The target was a bacterial protein annotated as a predicted transcriptional regulator, possibly a single domain of it.

Target sequence: MNDSEFFCLHSDLCKTLANAKRQAILNALRDGEASVSQIVNRTSIPQPTVSQHLATMRAKGVVIARREGAHVLYRVSNPKIIQAFDLITEVMRETLETQARTVEPFAGSEDEDDR

Starting binder sequence: SSAEEREVFILMMGLIAEMGIPISRRVIDRLMRQGERVLPVATPEEARMIRDALRYLRRKKAQ

Modelled complex:
């Protein structure tokens, strides 16, 4: 397997995950399976939009759907996806802490993004 | 496990790069040390992706 082919697959997964609404849907699924209506309720994203993103995420292997009676339940295919986003949150927090110490903000640390 | 740590590191770095998440020099150095630490125990497939992540971090450090 060559580097170009493998990198391409990894890039496609990352592009699929680099979307704010799809990230909100993933977060709604972090504690287990949910139906479309449950995801809509948890995210406040309109149902047509949730359904569209779920279809994309399923096609790319990010979520798995299963039928349970009259309902379709979705779950995250790989819990490492959630772990990766949690680590990114930590990276972002660490970066902001470093910037805060460097600037030594008084009252406007939240406003240091003027540059 | 060690394998899970490598897989999550690889995915995290791919997402950081794709999303353009700003990272400070101190955090860049920490992430580079993490990648260098896990590289010797990586599978050939993982090693290619870890080396790509290290290349990305070196480029960001030079900016």
């Amino acid at each position: 397997m060559n580097d170009s082919e493998f990198f391409c697959l990894h890039s496609d997964l990352c592009k699929t995950l680099a979307n704010a609404k799809r990230q909100a849907i993933l977060n709604a699924l972090r504690d287990g399976e949910a139906s479309v209506s449950q995801i809509v309720n948890r995210t406040s994203i309109p149902q047509p939009t949730v359904s569209q993103h779920l279809a994309t995420m399923r096609a790319k292997g990010v979520v798995i759907a299963r039928r349970e009676g009259a309902h379709v339940l979705y779950r995250v295919s790989n819990p490492k996806i959630i772990q990766a986003f949690d680590l990114i949150t930590e990276v972002m927090r660490e970066t902001l802490e470093t910037q805060a110490r460097t600037v030594e903000p008084f009252a406007g640390s939240e406003d240091e993004d003027d540059r | 496990s060690s394998a899970e740590e490598r897989e999550v590191f690889i995915l995290m770095m791919g997402l950081i790069a794709e999303m353009g998440i700003p990272i400070s020099r101190r955090v860049i150095d920490r992430l580079m040390r993490q990648g260098e630490r896990v590289l010797p125990v990586a599978t050939p497939e993982e090693a290619r992706m870890i080396r790509d992540a290290l290349r990305y971090l070196r480029r960001k450090k030079a900016q």

Every structure described here, and every gain, loss or lack of change in binding, was a computational estimate rather than a measurement.

## Mutant 1: V27I

V27I was predicted to weaken binding greatly relative to the reference, the best design so far, which here was the starting binder. In the binder's second helix, V27 packed against the target's V91 and E94. Isoleucine kept those contacts and reached T95, but the binder's S24 lost its backbone hydrogen bond and packing with T95, and its I16 left V91. One extra methylene group may have been enough to pry the neighbouring loop off the target.

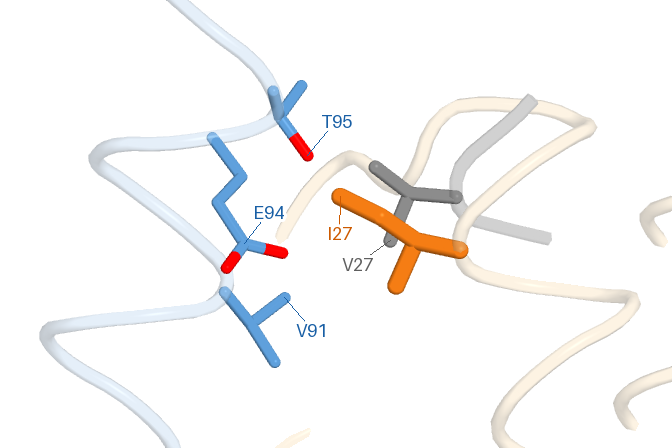
V27I beside the target's V91, E94 and T95, with the old side chain in gray, the new one in orange and target residues in blue. These views use one predicted model apiece and draw its polar contacts as dashes; only those that persist from model to model count as bonds in the text.

## Mutant 2: E7Q and E18N

The E7Q/E18N variant probably bound far less strongly, according to the prediction. Both positions lay in the binder's first helix, where E7 formed a salt bridge with the target's K80 and E18 rested against C14 and K15. Each edit replaced an acid near a lysine with a neutral amide, plausibly removing a useful attraction. The mutant could not be placed reliably on the target, and the two effects could not be separated.

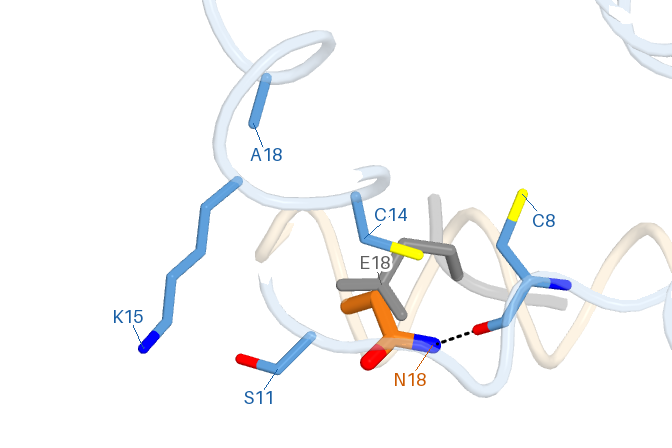
E18N with the target's C8, S11, C14, K15 and A18.

## Mutant 3: I23M

For I23M, the model output was improved binding. Position 23, in the loop between the binder's first two helices, only grazed the target's V91 and T95 with either side chain. Nearby, the binder's I21 gained packing against I88, while its I16 lost contact with V91. Flexible, unbranched methionine may have let the loop settle differently, although the contacts offered no clear explanation. I23M was carried forward in the new reference.

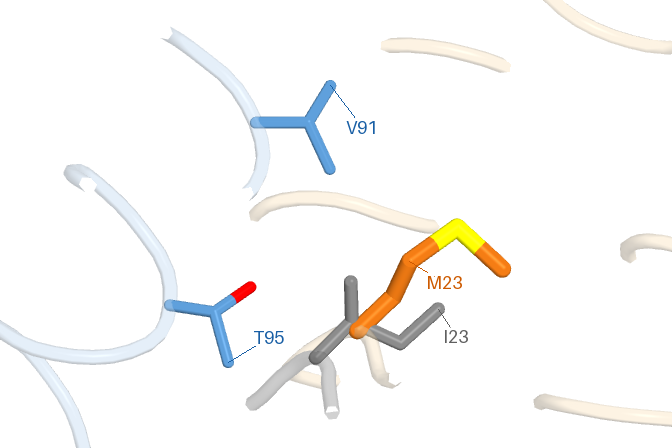
I23M near the target's V91 and T95.

## Mutant 4: E7H and F9H

Together, E7H and F9H were predicted to weaken binding severely, and no dependable bound structure emerged. Histidine, mostly uncharged at neutral pH, was a poor candidate to replace E7 in its salt bridge with the target's K80. F9, also in the first helix, had no stable contact with the target, so any effect there may have acted through the binder's own fold. Neither edit could be blamed alone.

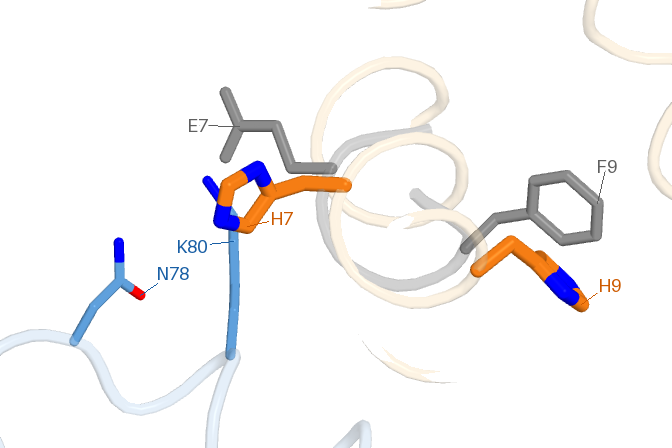
E7H and F9H with the target's N78 and K80.

## Mutant 5: R48Q and R59M

The R48Q/R59M variant was expected to bind about as strongly as the reference. Both edits removed a positive charge from the binder's third helix, and neither position held a lasting target contact before or after. R48 had formed a salt bridge with the target's D3 in the starting design, but that pairing was already absent from this reference. The two arginines appeared dispensable here, and the reference was retained.

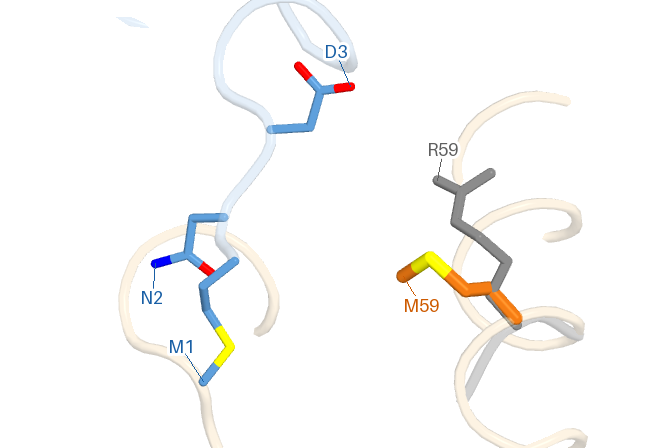
R59M with the target's M1, N2 and D3.

## Mutant 6: L11F and R59K

The model output for L11F with R59K was strongly impaired binding. L11, in the binder's first helix, sat against the target's hydrophobic L13, I81 and A84. Phenylalanine touched these and also C14 and L17, whereas position 59 stayed out of steady contact as either arginine or lysine. Crowding by the rigid ring was the likelier explanation, though L11F was not tested alone. Touching more residues did not guarantee a better fit.

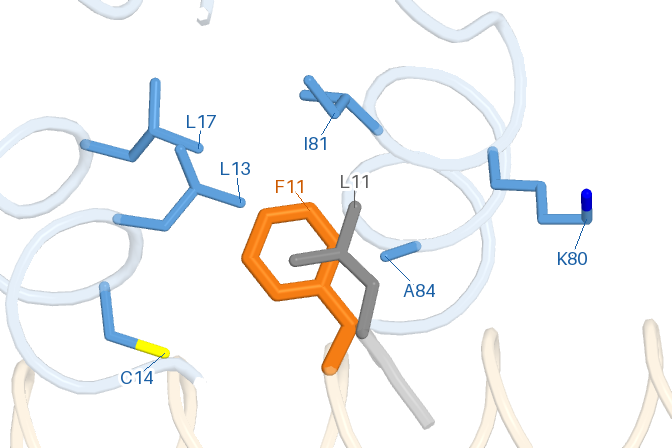
L11F among the target's L13, C14, L17, K80, I81 and A84.

## Mutant 7: M12A and A17E

M12A and A17E together were predicted to strengthen binding. In the binder's first helix, M12 had packed against the target's L87 and I88, while the smaller alanine lay against A84 and L87. A17 had touched the target's F7, but glutamate made no steady contact.

Elsewhere, the binder's L11 gained the target's L17, its L31 reached V91, and its E45 came near the like-charged D3. Trimming position 12 may have let the hydrophobic surfaces sit closer, but neither edit was isolated. Both joined I23M in the new reference.

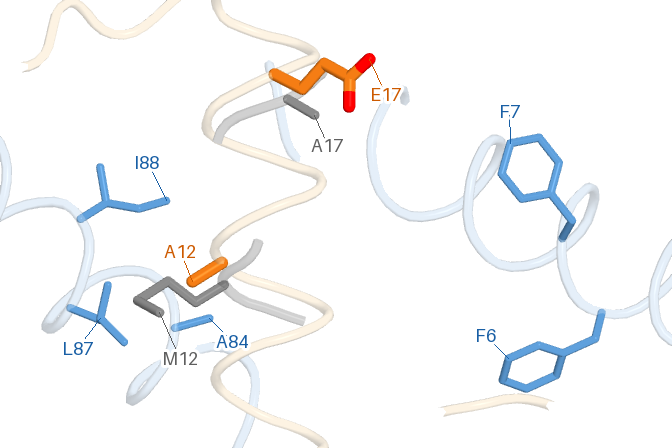
M12A and A17E with the target's F6, F7, A84, L87 and I88.

## Mutant 8: S24L

The S24L variant probably bound much less strongly, as modelled. From the binder's loop, S24 had made a backbone hydrogen bond to the target's T95 and packed against T95 and T98. Leucine preserved the packing but lost the hydrogen bond, and the binder's L31 came away from V91. A bulky side chain seemed to keep the loop from approaching T95 in the same way.

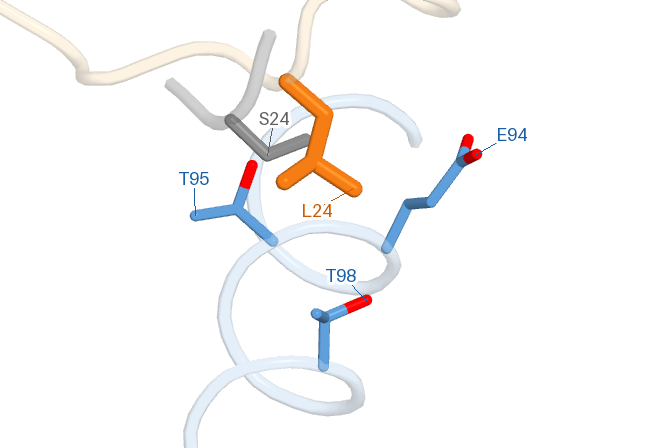
S24L beside the target's E94, T95 and T98.

## Mutant 9: E7L

For E7L, the model output was sharply impaired binding. Leucine still packed against the target's K80 but could not form a salt bridge. The binder's I10 gained a backbone hydrogen bond to H10, while its L11 lost L17 and its R48 lost F7. This single edit showed that position 7 mattered in its own right, and suggested that hydrophobic contact with the lysine was no substitute for charge pairing.

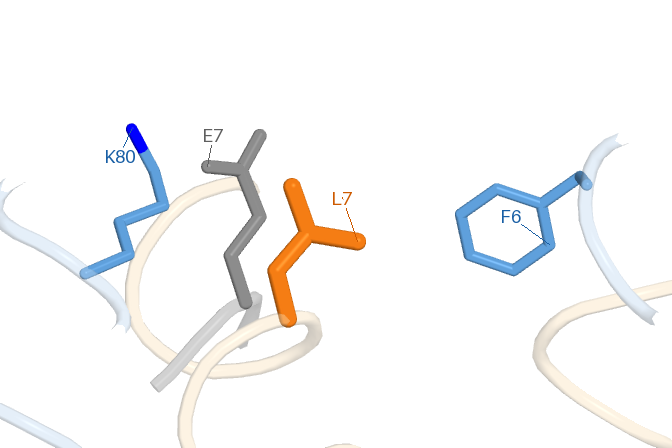
E7L with the target's F6 and K80.

## Mutant 10: E18K

E18K was predicted to weaken binding. Lysine kept the glutamate's contacts with the target's C14 and K15 and added A18. Farther away, the binder's R26 moved from the like-charged R101 of the target, which would ordinarily be welcome. Although E18 had made no salt bridge, reversing its charge beside K15 plausibly turned a loose attraction into repulsion.

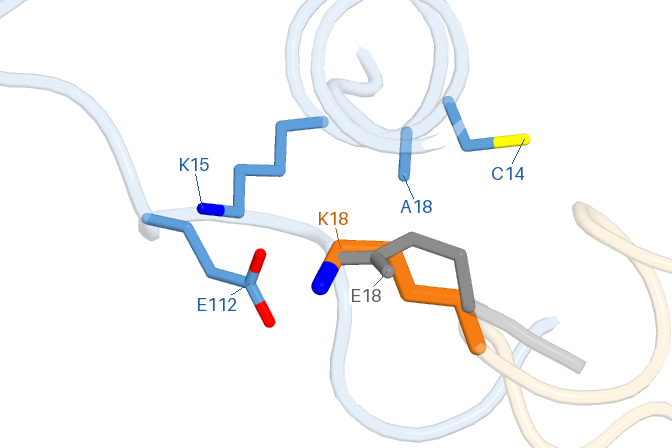
E18K with the target's C14, K15, A18 and E112.

## Mutant 11: L31Y and M49E

The L31Y/M49E variant was expected to bind far less strongly. In the binder's second helix, tyrosine kept L31's contact with the target's V91 and added L87. In the third helix, M49 had packed against F6, F7 and H10, but glutamate only brushed F7 and H10.

The surrounding contacts shifted: the binder's I10, E45 and E46 gained F7, while R48 lost it, E45 lost F6 and L11 lost L17. A charge likely suited this aromatic patch poorly, though the larger tyrosine could also have contributed.

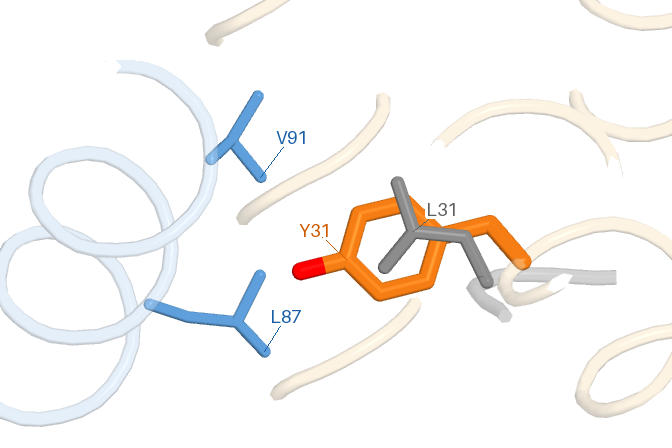
L31Y next to the target's L87 and V91.

## Mutant 12: E4I and R30E

The model output for E4I with R30E was essentially unaltered binding. Near the start of the binder's first helix, position 4 switched from the target's K80 to L87, and the binder's E5 formed a salt bridge with K80. In the second helix, R30E abolished the salt bridge to E94, and the binder's R26 also moved away from R101. Either the lost pairing was worth little or the other shifts offset it. Neither edit was kept.

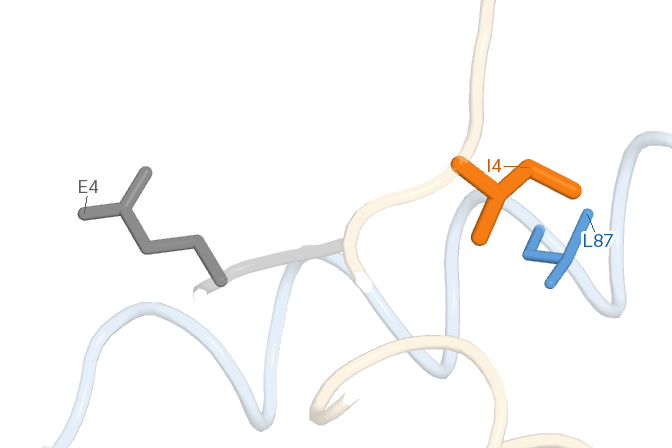
E4I near the target's L87, with the old binder laid onto the new pose.

## Mutant 13: E4Q and I21M

E4Q combined with I21M was predicted to weaken binding. Glutamine still packed against the target's K80, though without a negative charge. In the binder's loop, methionine kept I21's contacts with I88 and M92 and added V91, while the binder's M19 gained I88. These added contacts did not explain the decline, and it could not be assigned to either edit.

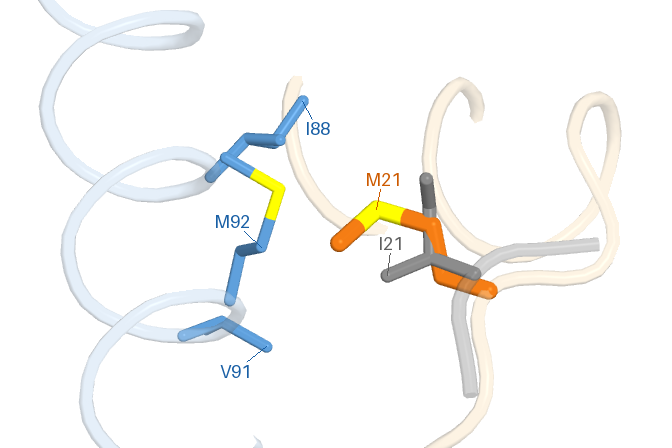
I21M against the target's I88, V91 and M92.

## Mutant 14: E18D and S24G

The E18D/S24G variant probably bound much less strongly, by the computed estimate. Aspartate preserved the charge at position 18 but, being shorter, lost the target's K15 and scarcely reached C14. Glycine retained the backbone hydrogen bond to T95 but gave up the packing against T95 and T98. The binder's I21 also lost I88, which its A12 gained. Shorter reach, a more flexible loop or both may have been responsible, and keeping the charge and the hydrogen bond was not enough.

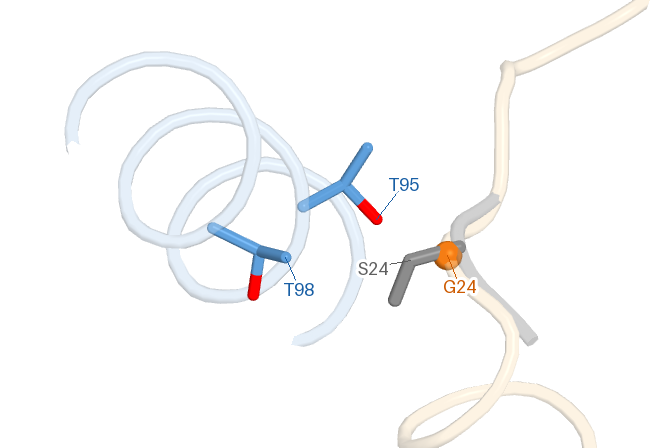
S24G beside the target's T95 and T98.

## Mutant 15: E7W and R48K

For E7W with R48K, the model output was impaired binding. Tryptophan packed against the target's K80 and I81, but the salt bridge was gone. R48, which in this reference touched D3 and F7, kept only F7 as lysine. The decline was milder than in the other mutants at position 7, perhaps because the broad ring partly compensated for the missing charge, though the accompanying edit left that uncertain.

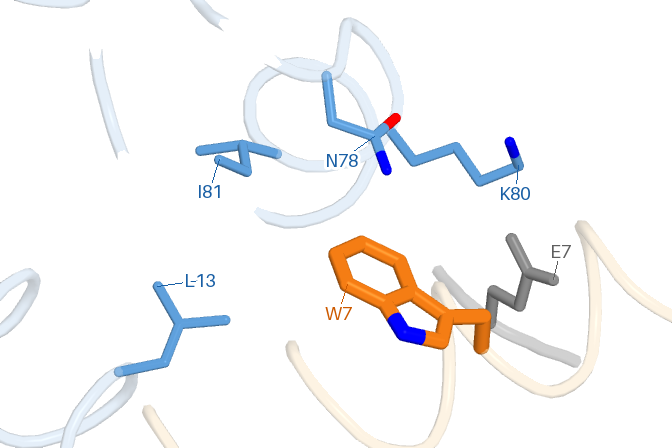
E7W with the target's L13, N78, K80 and I81.

## Mutant 16: R30H and E45Q

R30H and E45Q together were predicted to leave binding about unchanged. Histidine lost R30's salt bridge with the target's E94. In the binder's third helix, glutamine replaced E45's like-charge encounter with D3 by a hydrogen bond and still packed against F6. A gain and a loss may have cancelled, or both may have been minor. As with R30E, the bridge to E94 appeared replaceable. The reference stayed as it was.

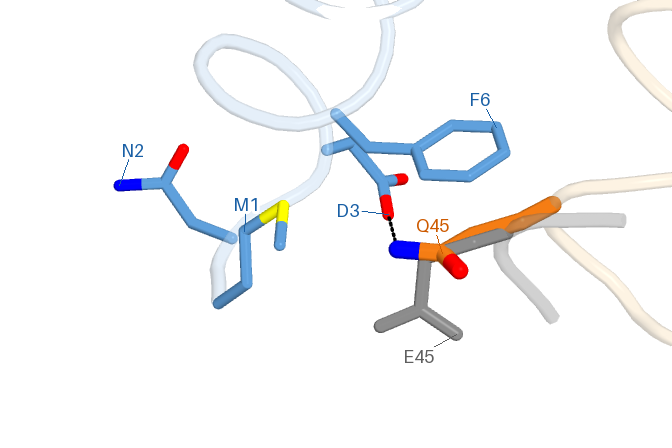
E45Q with the target's M1, N2, D3 and F6.

## Mutant 17: I16Y

The I16Y variant was expected to bind far less strongly. I16, in the binder's first helix, had packed against the target's I88, but with tyrosine the binder could not be positioned with confidence. A large ring bearing a hydroxyl group presumably did not fit this hydrophobic site, although no reliable structure was available to confirm it.

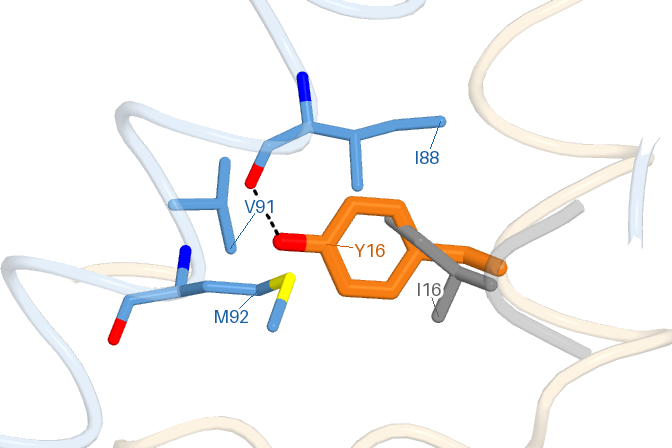
I16Y with the target's I88, V91 and M92.

## The resulting design

The best design overall was mutant 7, which carried M12A, A17E and I23M. It had a confidently modelled interface and was predicted to bind better than the starting binder.

Final binder sequence: SSAEEREVFILAMGLIEEMGIPMSRRVIDRLMRQGERVLPVATPEEARMIRDALRYLRRKKAQ

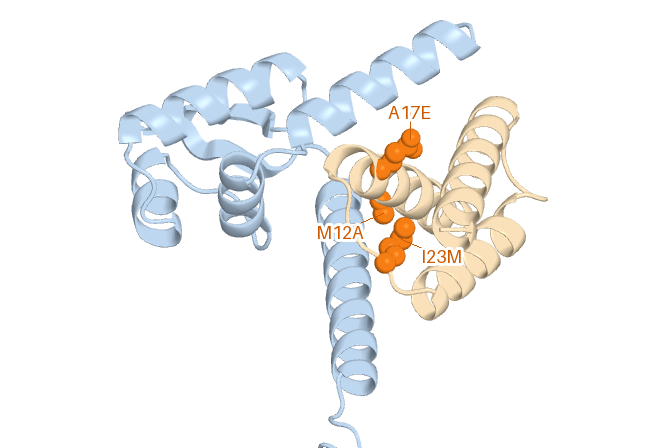
The whole final complex, with the target in pale blue, the binder in pale orange and the side chains that differ from the start as orange spheres.

## What this target wanted from a binder

The predictions favored a first helix presenting aliphatic side chains to the target's hydrophobic surface: the binder's L11 against L13, L17, I81 and A84, its A12 against A84 and L87, and its I16 against I88. The binder's L15, never edited, packed against C14, L17, F85 and I88. Glutamates flanked this patch, with E7 pairing with the target's K80 and E18 reaching C14 and K15.

Beyond that helix, they favored I21 against the target's I88 and M92, methionine at 23, and a small serine at 24 that allowed both packing and a backbone hydrogen bond at T95. The binder's V27 and L31 covered V91, and its uncharged M49 covered F6, F7 and H10. Its arginines at 30, 48 and 59 seemed more negotiable.

The predictions argued against removing the acid at binder position 7, reversing the charge at 18, enlarging 24 or 27, and placing tyrosine at 16. With less certainty, because the edits came in pairs, they also disfavored aromatic rings at 11 and 31, shorter side chains at 18 and 24, and an acid at 49. Overall, they favored modestly sized hydrophobic side chains that fitted closely, with acids beside the target's K15 and K80.